# Mutational analysis of a minibinder against a Comamonadaceae helix-turn-helix transcriptional regulator

Target sequence: MTPQQQKRIAKAVGALIARARAQTQMTQEDVAEALEVGAETVSRIERGMVPPTLARLFEFAELFGCRVDELLLEASNRSADQAAAIASQLAELNPDDRAMVANIVNQMATHLRAKKLQTKRQH

Starting minibinder: SSEVERDLRRKFRAVVSARSKEEVVARGMELLDAMLEQQPDLKDISEARAFLRKLNEDEEAEDEEDEEQPLIIFIFFLAFLVRRLLDELRNAQQ

This is the structural model for those sequences.
Amino acid sequence: MTPQQQKRIAKAVGALIARARAQTQMTQEDVAEALEVGAETVSRIERGMVPPTLARLFEFAELFGCRVDELLLEASNRSADQAAAIASQLAELNPDDRAMVANIVNQMATHLRAKKLQTKRQH
Amino acid sequence: SSEVERDLRRKFRAVVSARSKEEVVARGMELLDAMLEQQPDLKDISEARAFLRKLNEDEEAEDEEDEEQPLIIFIFFLAFLVRRLLDELRNAQQ
Repeated sequence: MTPQQQKRIAKAVGALIARARAQTQMTQEDVAEALEVGAETVSRIERGMVPPTLARLFEFAELFGCRVDELLLEASNRSADQAAAIASQLAELNPDDRAMVANIVNQMATHLRAKKLQTKRQH
Repeated sequence: SSEVERDLRRKFRAVVSARSKEEVVARGMELLDAMLEQQPDLKDISEARAFLRKLNEDEEAEDEEDEEQPLIIFIFFLAFLVRRLLDELRNAQQ
């Protein structure tokens, strides 16, 4: 594994931690206080400048009310992760096929938006 | 969609819960084998296997922090492989 791959991984994990923190409505300072570290340490981990230790990950997960495996396997923002996955798949297609897929996605999104006309769902 | 995904998540949880380098390697191999059954030609799995062999051969690490850094990076790499595979399995459901 190259140093650049390790850096990308550390950044991605840091982003997952930042999103989990934001979902609990905690500041970096709140987390730093709870873990008895400097706020700079939390900021560096979230920016991917240094990977957390496994022990630190367990502390983050406990603070956020989840397990470490849930933290690492969950896309922090589901729509952003879905968009990245779609973009990766589109990059493997030729331009004509890519345009066809984009049209299908647009039609599906339009259809689903139209279904949200009611204020409440029955059942 | 459900049984394969639950199995992969369970195996990854076992890797994260490992209490020794030997357990990380053994459980990591089990996870990689399960992923290979789903995508036999995935190049990233071959790289992960090579990394595990190198990690296992480097038992001469002197500092516990030195041993943990390669292990944690490997666990993060496994997480990204599992997430990618789960995304592909969900897409194939369509």

All structures and binding outcomes described here come from computational prediction, not from measurement.

## Helices 1 and 4 around target D69, L72 and L73

The first variant is F12Y+E47R+E68P+D87N. Binder F12, in helix 1, rests on target D69, L72 and L73, and E47, in helix 3, grazes target Q5. In helix 4, E68 hydrogen-bonds to the backbone of target L54, and D87 has no stable contact. The set is predicted to be severely damaging, and no reliable complex is modelled. A buried hydroxyl or a helix-distorting proline could be responsible.

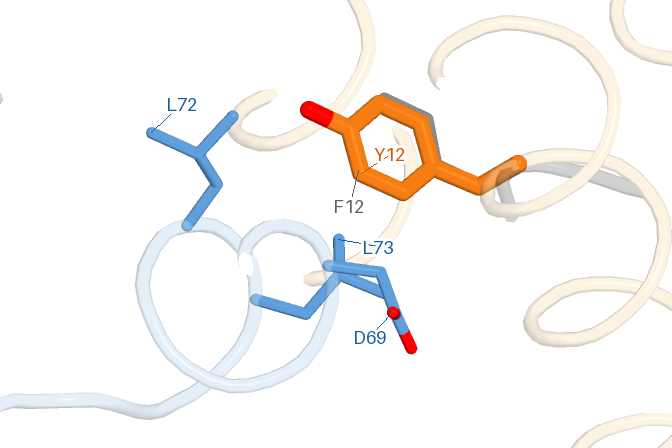
F12Y near target D69, L72 and L73, overlaid on the earlier design's pose, with the old side chain gray, the new one orange and target residues blue. These views use one predicted model apiece and draw its polar contacts as dashes; the discussion ignores those that don't recur across predictions.

A79K changes a binder helix 4 alanine that sits against target L72. This mutation alone is expected to reduce affinity sharply, leaving no credible binding mode. A long, charged side chain probably cannot fit against the leucine.

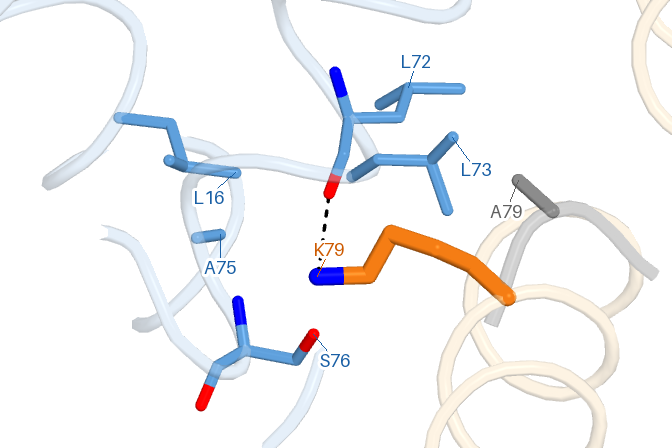
A79K with target L16, L72 and L73.

E68D+R83M+D87R alters three binder helix 4 residues: E68, bonded to the target L54 backbone; R83, lying on target L73; and D87, which has no regular partner. The variant is far inferior by the score and has no dependable pose. The shorter aspartate might miss its hydrogen bond, but the cause is unresolved.

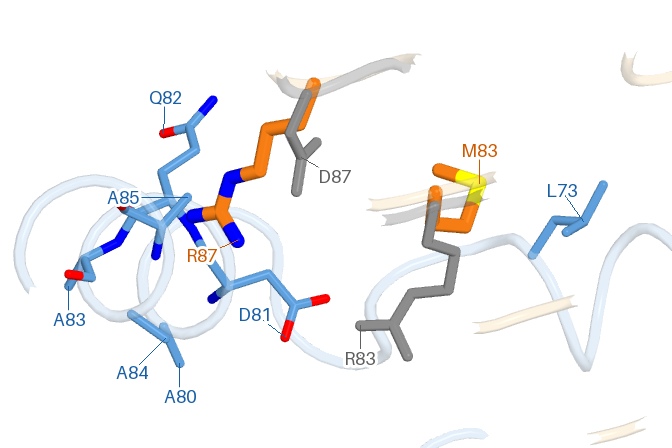
R83M and D87R near target L73 and D81, overlaid on the earlier design's pose.

## Helices 3 and 4 at the target's N-terminal region

I73W enlarges a binder helix 4 residue that touches target M1 and Q6. It is predicted to strengthen binding and is carried forward. The tryptophan keeps both partners and reaches target I9 and P51, while binder R9 gains contact with target L73. The broad indole ring likely covers nonpolar surface that isoleucine left exposed.

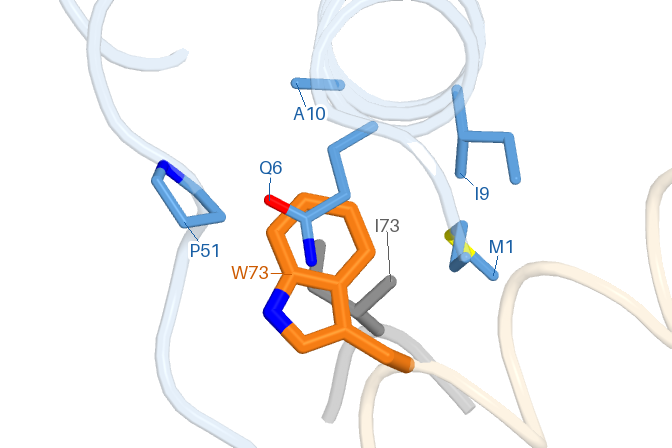
I73W with target M1, Q6, I9, A10 and P51.

In F12W+E47D+F76W+R83L, binder F12 starts against target D69, L72 and L73, and E47 is hydrogen-bonded to target Q5. Binder F76, in helix 4, nestles among target I9, V13, P52, L57 and L72, while R83 contacts target L16 and L73 and bonds to the L72 backbone. The combination is computed to be highly unfavorable, with no trustworthy pose. Either tryptophan may overfill an already occupied site.

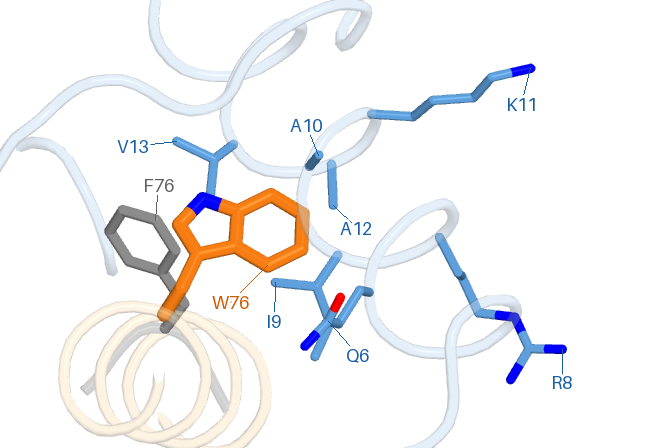
F76W near target I9, A10 and V13, overlaid on the earlier design's pose.

W73I+F76R+R83L+R90Y reverts the binder tryptophan beside target I9 and P51 and again replaces F76 and R83. It also removes binder R90, which forms a salt bridge with target D81. Binding is predicted to weaken greatly, and the complex cannot be placed with confidence. Arginine in the hydrophobic site of F76 is a plausible cause, compounded by losing the tryptophan.

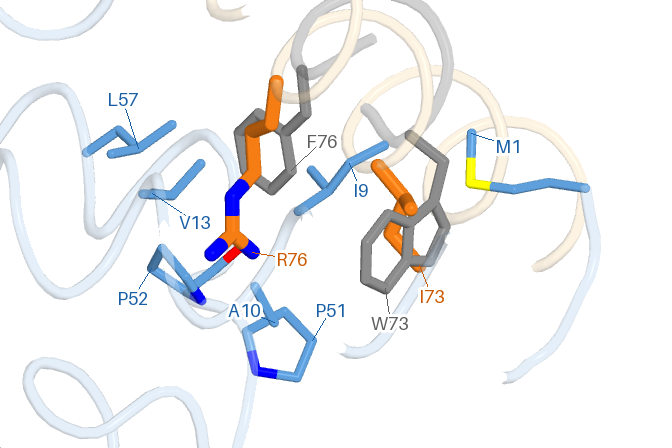
F76R and W73I near target I9, V13, P51 and P52, overlaid on the earlier design's pose.

F51Y adds a hydroxyl to a binder helix 3 ring that touches target M1. It is predicted to be tolerated, with no clear gain, and is not kept. Tyrosine retains the contact and binder W73 picks up target A10, but the hydroxyl appears to add little.

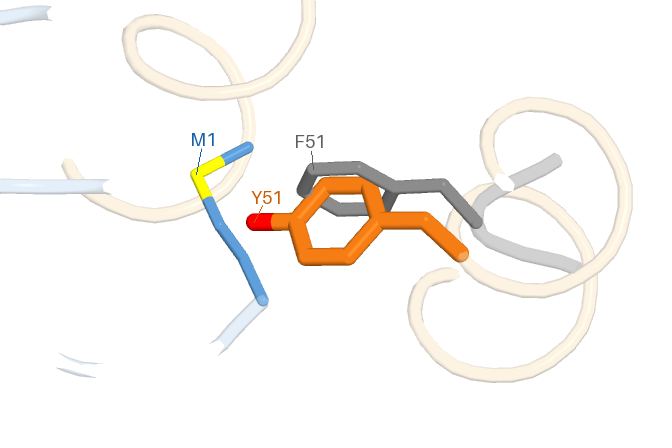
F51Y with target M1.

## Helix 1 and the middle of helix 4

V16N+R90Y replaces binder V16, which lies on target V68 and D69 from helix 1, and R90, the partner of target D81. Against the best design so far, the pair is expected to reduce affinity substantially. N16 keeps only target V68, and Y90 trades the salt bridge for contact with target R78. Binder L71 and I75 meet target L54, and F76 meets target P51, but binder R9, E47 and W73 lose target L73, Q5 and I9, respectively. A polar amide on a nonpolar patch, or the missing ion pair, may shift the binder.

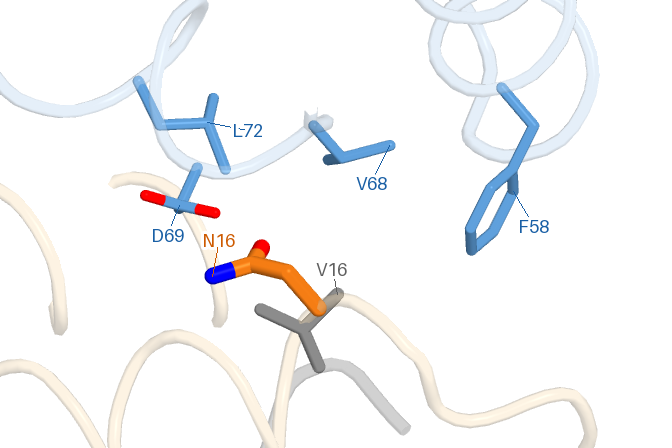
V16N with target F58, V68, D69 and L72.

R9K+F51Y+F76M changes binder R9 (helix 1, on target L73), F51 (on target M1) and F76 (in the hydrophobic site around target I9 and V13). The variant is superior by the score and becomes the best design so far. K9 stays on target L73, and Y51 only brushes target M1. M76 holds target I9, V13 and P52 but releases L57 and L72, while binder I72 gains target L57 and W73 gains target A10. Since F51Y alone was neutral, the benefit probably involves the other mutations; flexible methionine may let its neighbors settle closer.

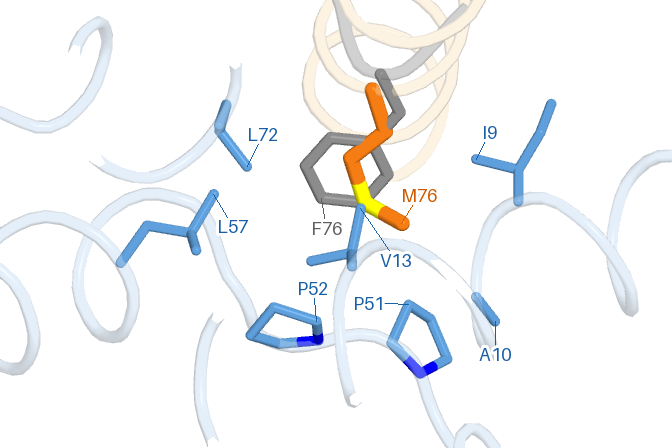
F76M with target I9, V13, P52, L57 and L72.

E5R+K9N alters two binder helix 1 residues: E5, without a lasting contact, and K9, against target L73. The result is computed to be unfavorable. R5 finds no partner and N9 scarcely reaches the leucine, although binder R13 forms a salt bridge with target D69. Asparagine may lack the aliphatic length that lysine and arginine offer.

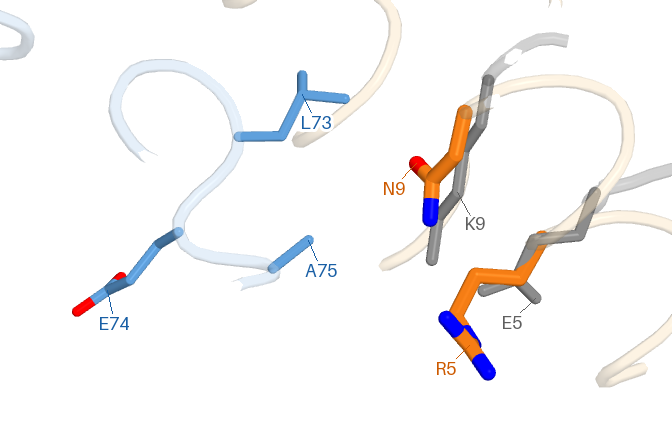
K9N and E5R with target L73, E74 and A75.

R13Q+E68Y changes binder R13, which lies from helix 1 against target D69 and the like-charged R67, and E68, now only skimming target T53, L54 and A55. The pair is predicted to weaken binding. Q13 keeps only target D69, and Y68 makes no consistent contact. Relieving the repulsion from target R67 may not repay the lost packing and attraction to D69.

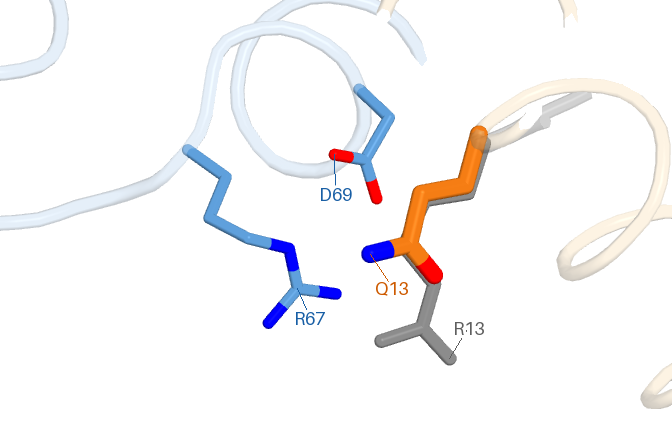
R13Q with target R67 and D69.

## Helix 4 from target L54 to E74

I72T+F80M replaces binder I72, on target T53, L54 and L57, and F80, on target I9. It is expected to enhance affinity, and both mutations are retained. T72 leaves target L57 but keeps T53 and L54 and hydrogen-bonds to the L54 backbone. M80 stays on target I9, binder M76 regains target L57, and binder R83 pairs with target E74. Threonine plausibly suits an exposed backbone group, though its contribution cannot be separated from that of M80.

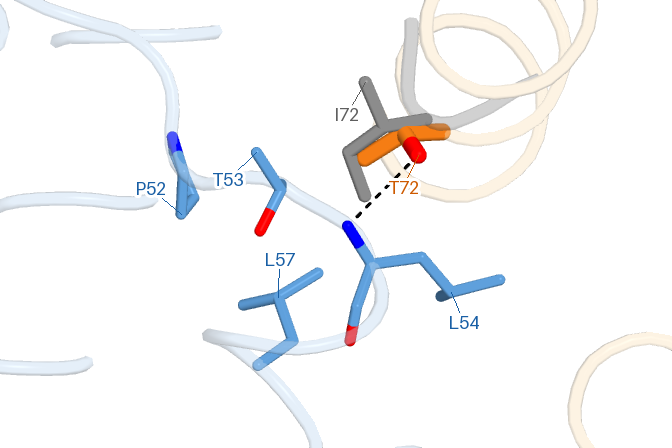
I72T with target P52, T53, L54 and L57.

R83L removes a binder arginine that contacts target L16 and L73, bonds to the L73 backbone and pairs with E74, close to the like-charged R19. The mutation is predicted to be tolerated but is not adopted. Leucine keeps only target L73, and binder M76 loses target L57. The arginine's polar interactions therefore seem dispensable here, perhaps because repulsion offsets them.

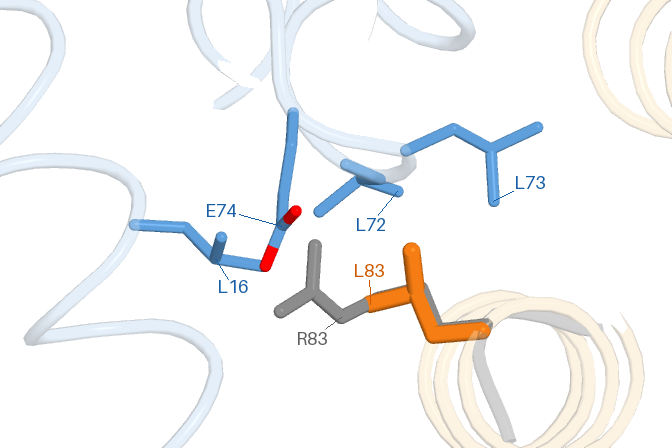
R83L with target L16, L72, L73 and E74.

V82I+R83K changes the same arginine and binder V82, which also touches target L73. Predicted affinity is essentially unchanged, and neither mutation is kept. Both new residues contact target L73, and K83 preserves the salt bridge to target E74 while remaining near R19. These conservative replacements apparently do much the same job.

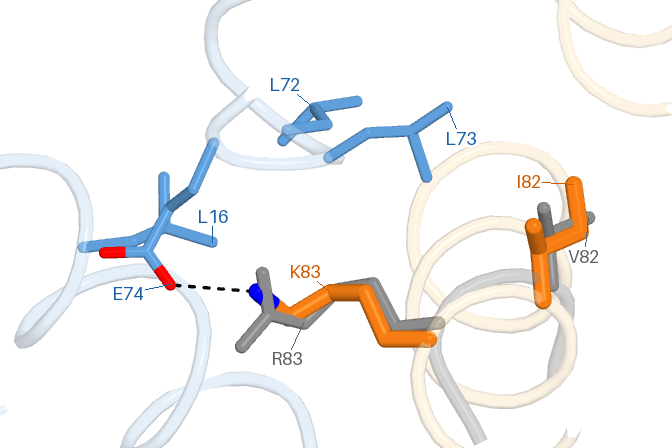
R83K and V82I with target L16, L72, L73 and E74.

E47S+M80I+R83L replaces binder E47, marginally touching target M1, T2 and Q5; M80, on target I9; and R83, on target L16, L73 and E74. The variant is computed to be strongly unfavorable and yields no convincing pose. Because R83L alone was tolerated, suspicion falls on the other mutations or their combination. Branched isoleucine may fit poorly where phenylalanine and methionine were accommodated.

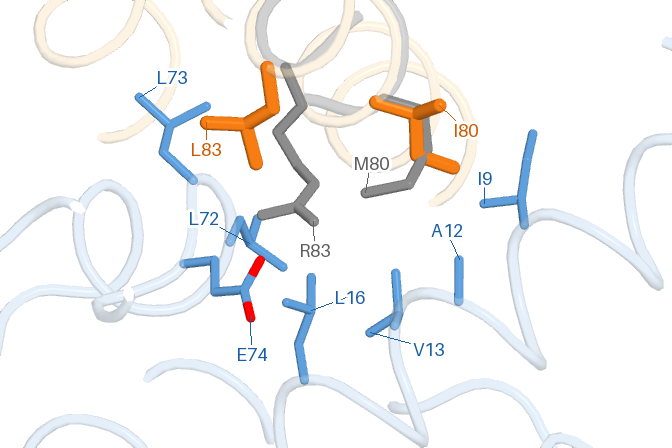
R83L and M80I near target I9, L16 and L73, overlaid on the earlier design's pose.

In L36H+P70K+A79G+L81I, only binder A79 has a persistent target contact, with L72; L36 in helix 2 and P70 and L81 in helix 4 have none. The set is predicted to be advantageous and is carried forward. G79 lightly touches target L72 and L73, and the other three remain unengaged. The contacts do not explain the gain, although glycine might allow a closer approach and removing proline might regularize the helix.

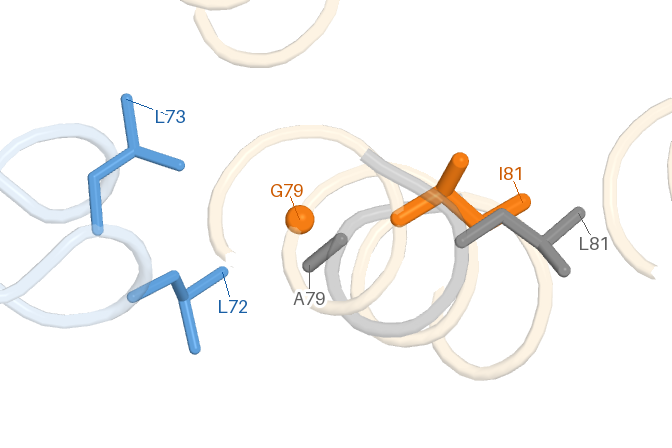
A79G and L81I with target L72 and L73.

## Contacts near target M1 and R67

R13E+Y51N+W73E changes binder R13 (on target R67 and D69), Y51 (on target M1) and W73 (across target M1, Q6, I9, A10 and P51). The variant is inferior by the score. E13 forms a salt bridge with target R67 but sits beside the like-charged D69, and N51 keeps target M1. E73 hydrogen-bonds to target Q6 and retains M1, yet loses I9, A10 and P51. That lost nonpolar coverage is a likely cost, consistent with the earlier benefit of I73W.

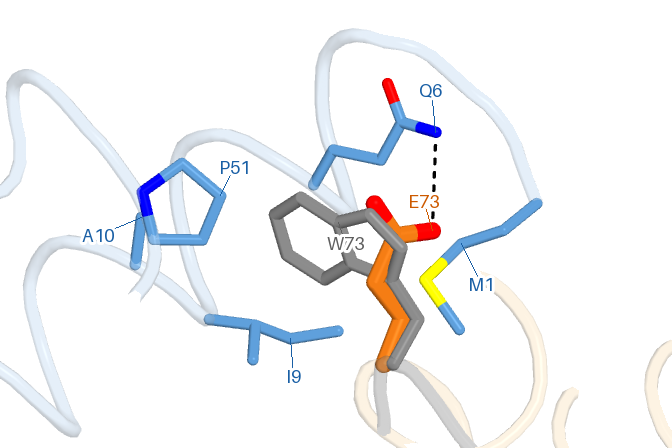
W73E with target M1, Q6, I9, A10 and P51.

F12V+R13H+Y51H+R83K replaces binder F12 (on target D69, L72 and L73), R13 (on target R67 and D69), Y51 (on target M1) and R83 (now on target L16 and L73). It is expected to reduce affinity markedly. V12 loses target L72, while H13 hydrogen-bonds to target R67 and D69, H51 keeps target M1, and K83 pairs with target E74. Binder K9 and V16 gain target L73 and F58, respectively, and M80 moves from target I9 to V13. The new polar bonds may not compensate for removing the phenyl ring at position 12.

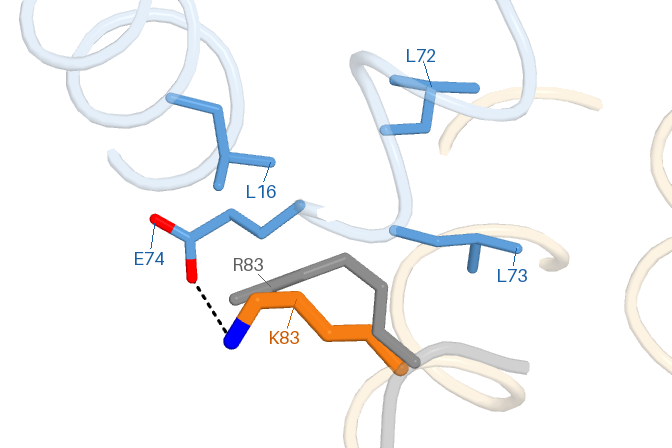
R83K with target L16, L72, L73 and E74.

## The interface as a whole

The best design overall carries R9K+L36H+F51Y+P70K+I72T+I73W+F76M+A79G+F80M+L81I. It is far superior to the start by the score, and its interface is predicted with confidence.

Final sequence: SSEVERDLKRKFRAVVSARSKEEVVARGMELLDAMHEQQPDLKDISEARAYLRKLNEDEEAEDEEDEEQKLTWFIMFLGMIVRRLLDELRNAQQ

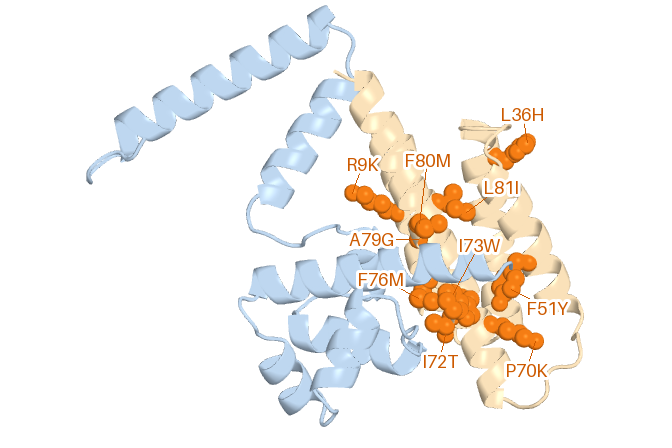
The whole final complex, with the target pale blue, the binder pale orange and side chains that differ from the start as orange spheres.

The predictions favor a largely hydrophobic face on binder helix 4. Position 73 suits a broad aromatic spanning target M1, Q6, I9, A10 and P51. Methionines at 76 and 80, together with F77, cover target I9, with M76 extending to V13, P52 and L57. Threonine at 72 fits beside target L54, and position 79 is best kept small. Binder V82 and R83 cover target L73, though similar aliphatic contacts are tolerated there.

On binder helix 1, the predictions favor F12 against target L72 and L73, V16 against target V68, and long basic side chains at 9 and 13. From helix 3, binder E47 and Y51 meet target Q5 and M1. These preferences mostly rest on combined mutations and are less certain.

The clearest change to avoid is lysine at binder position 79. Variants with tryptophan or arginine at 76, glutamate at 73, asparagine at 16 or any tested replacement of F12 also fare poorly, and added polar bonds do not appear to make up for lost nonpolar packing.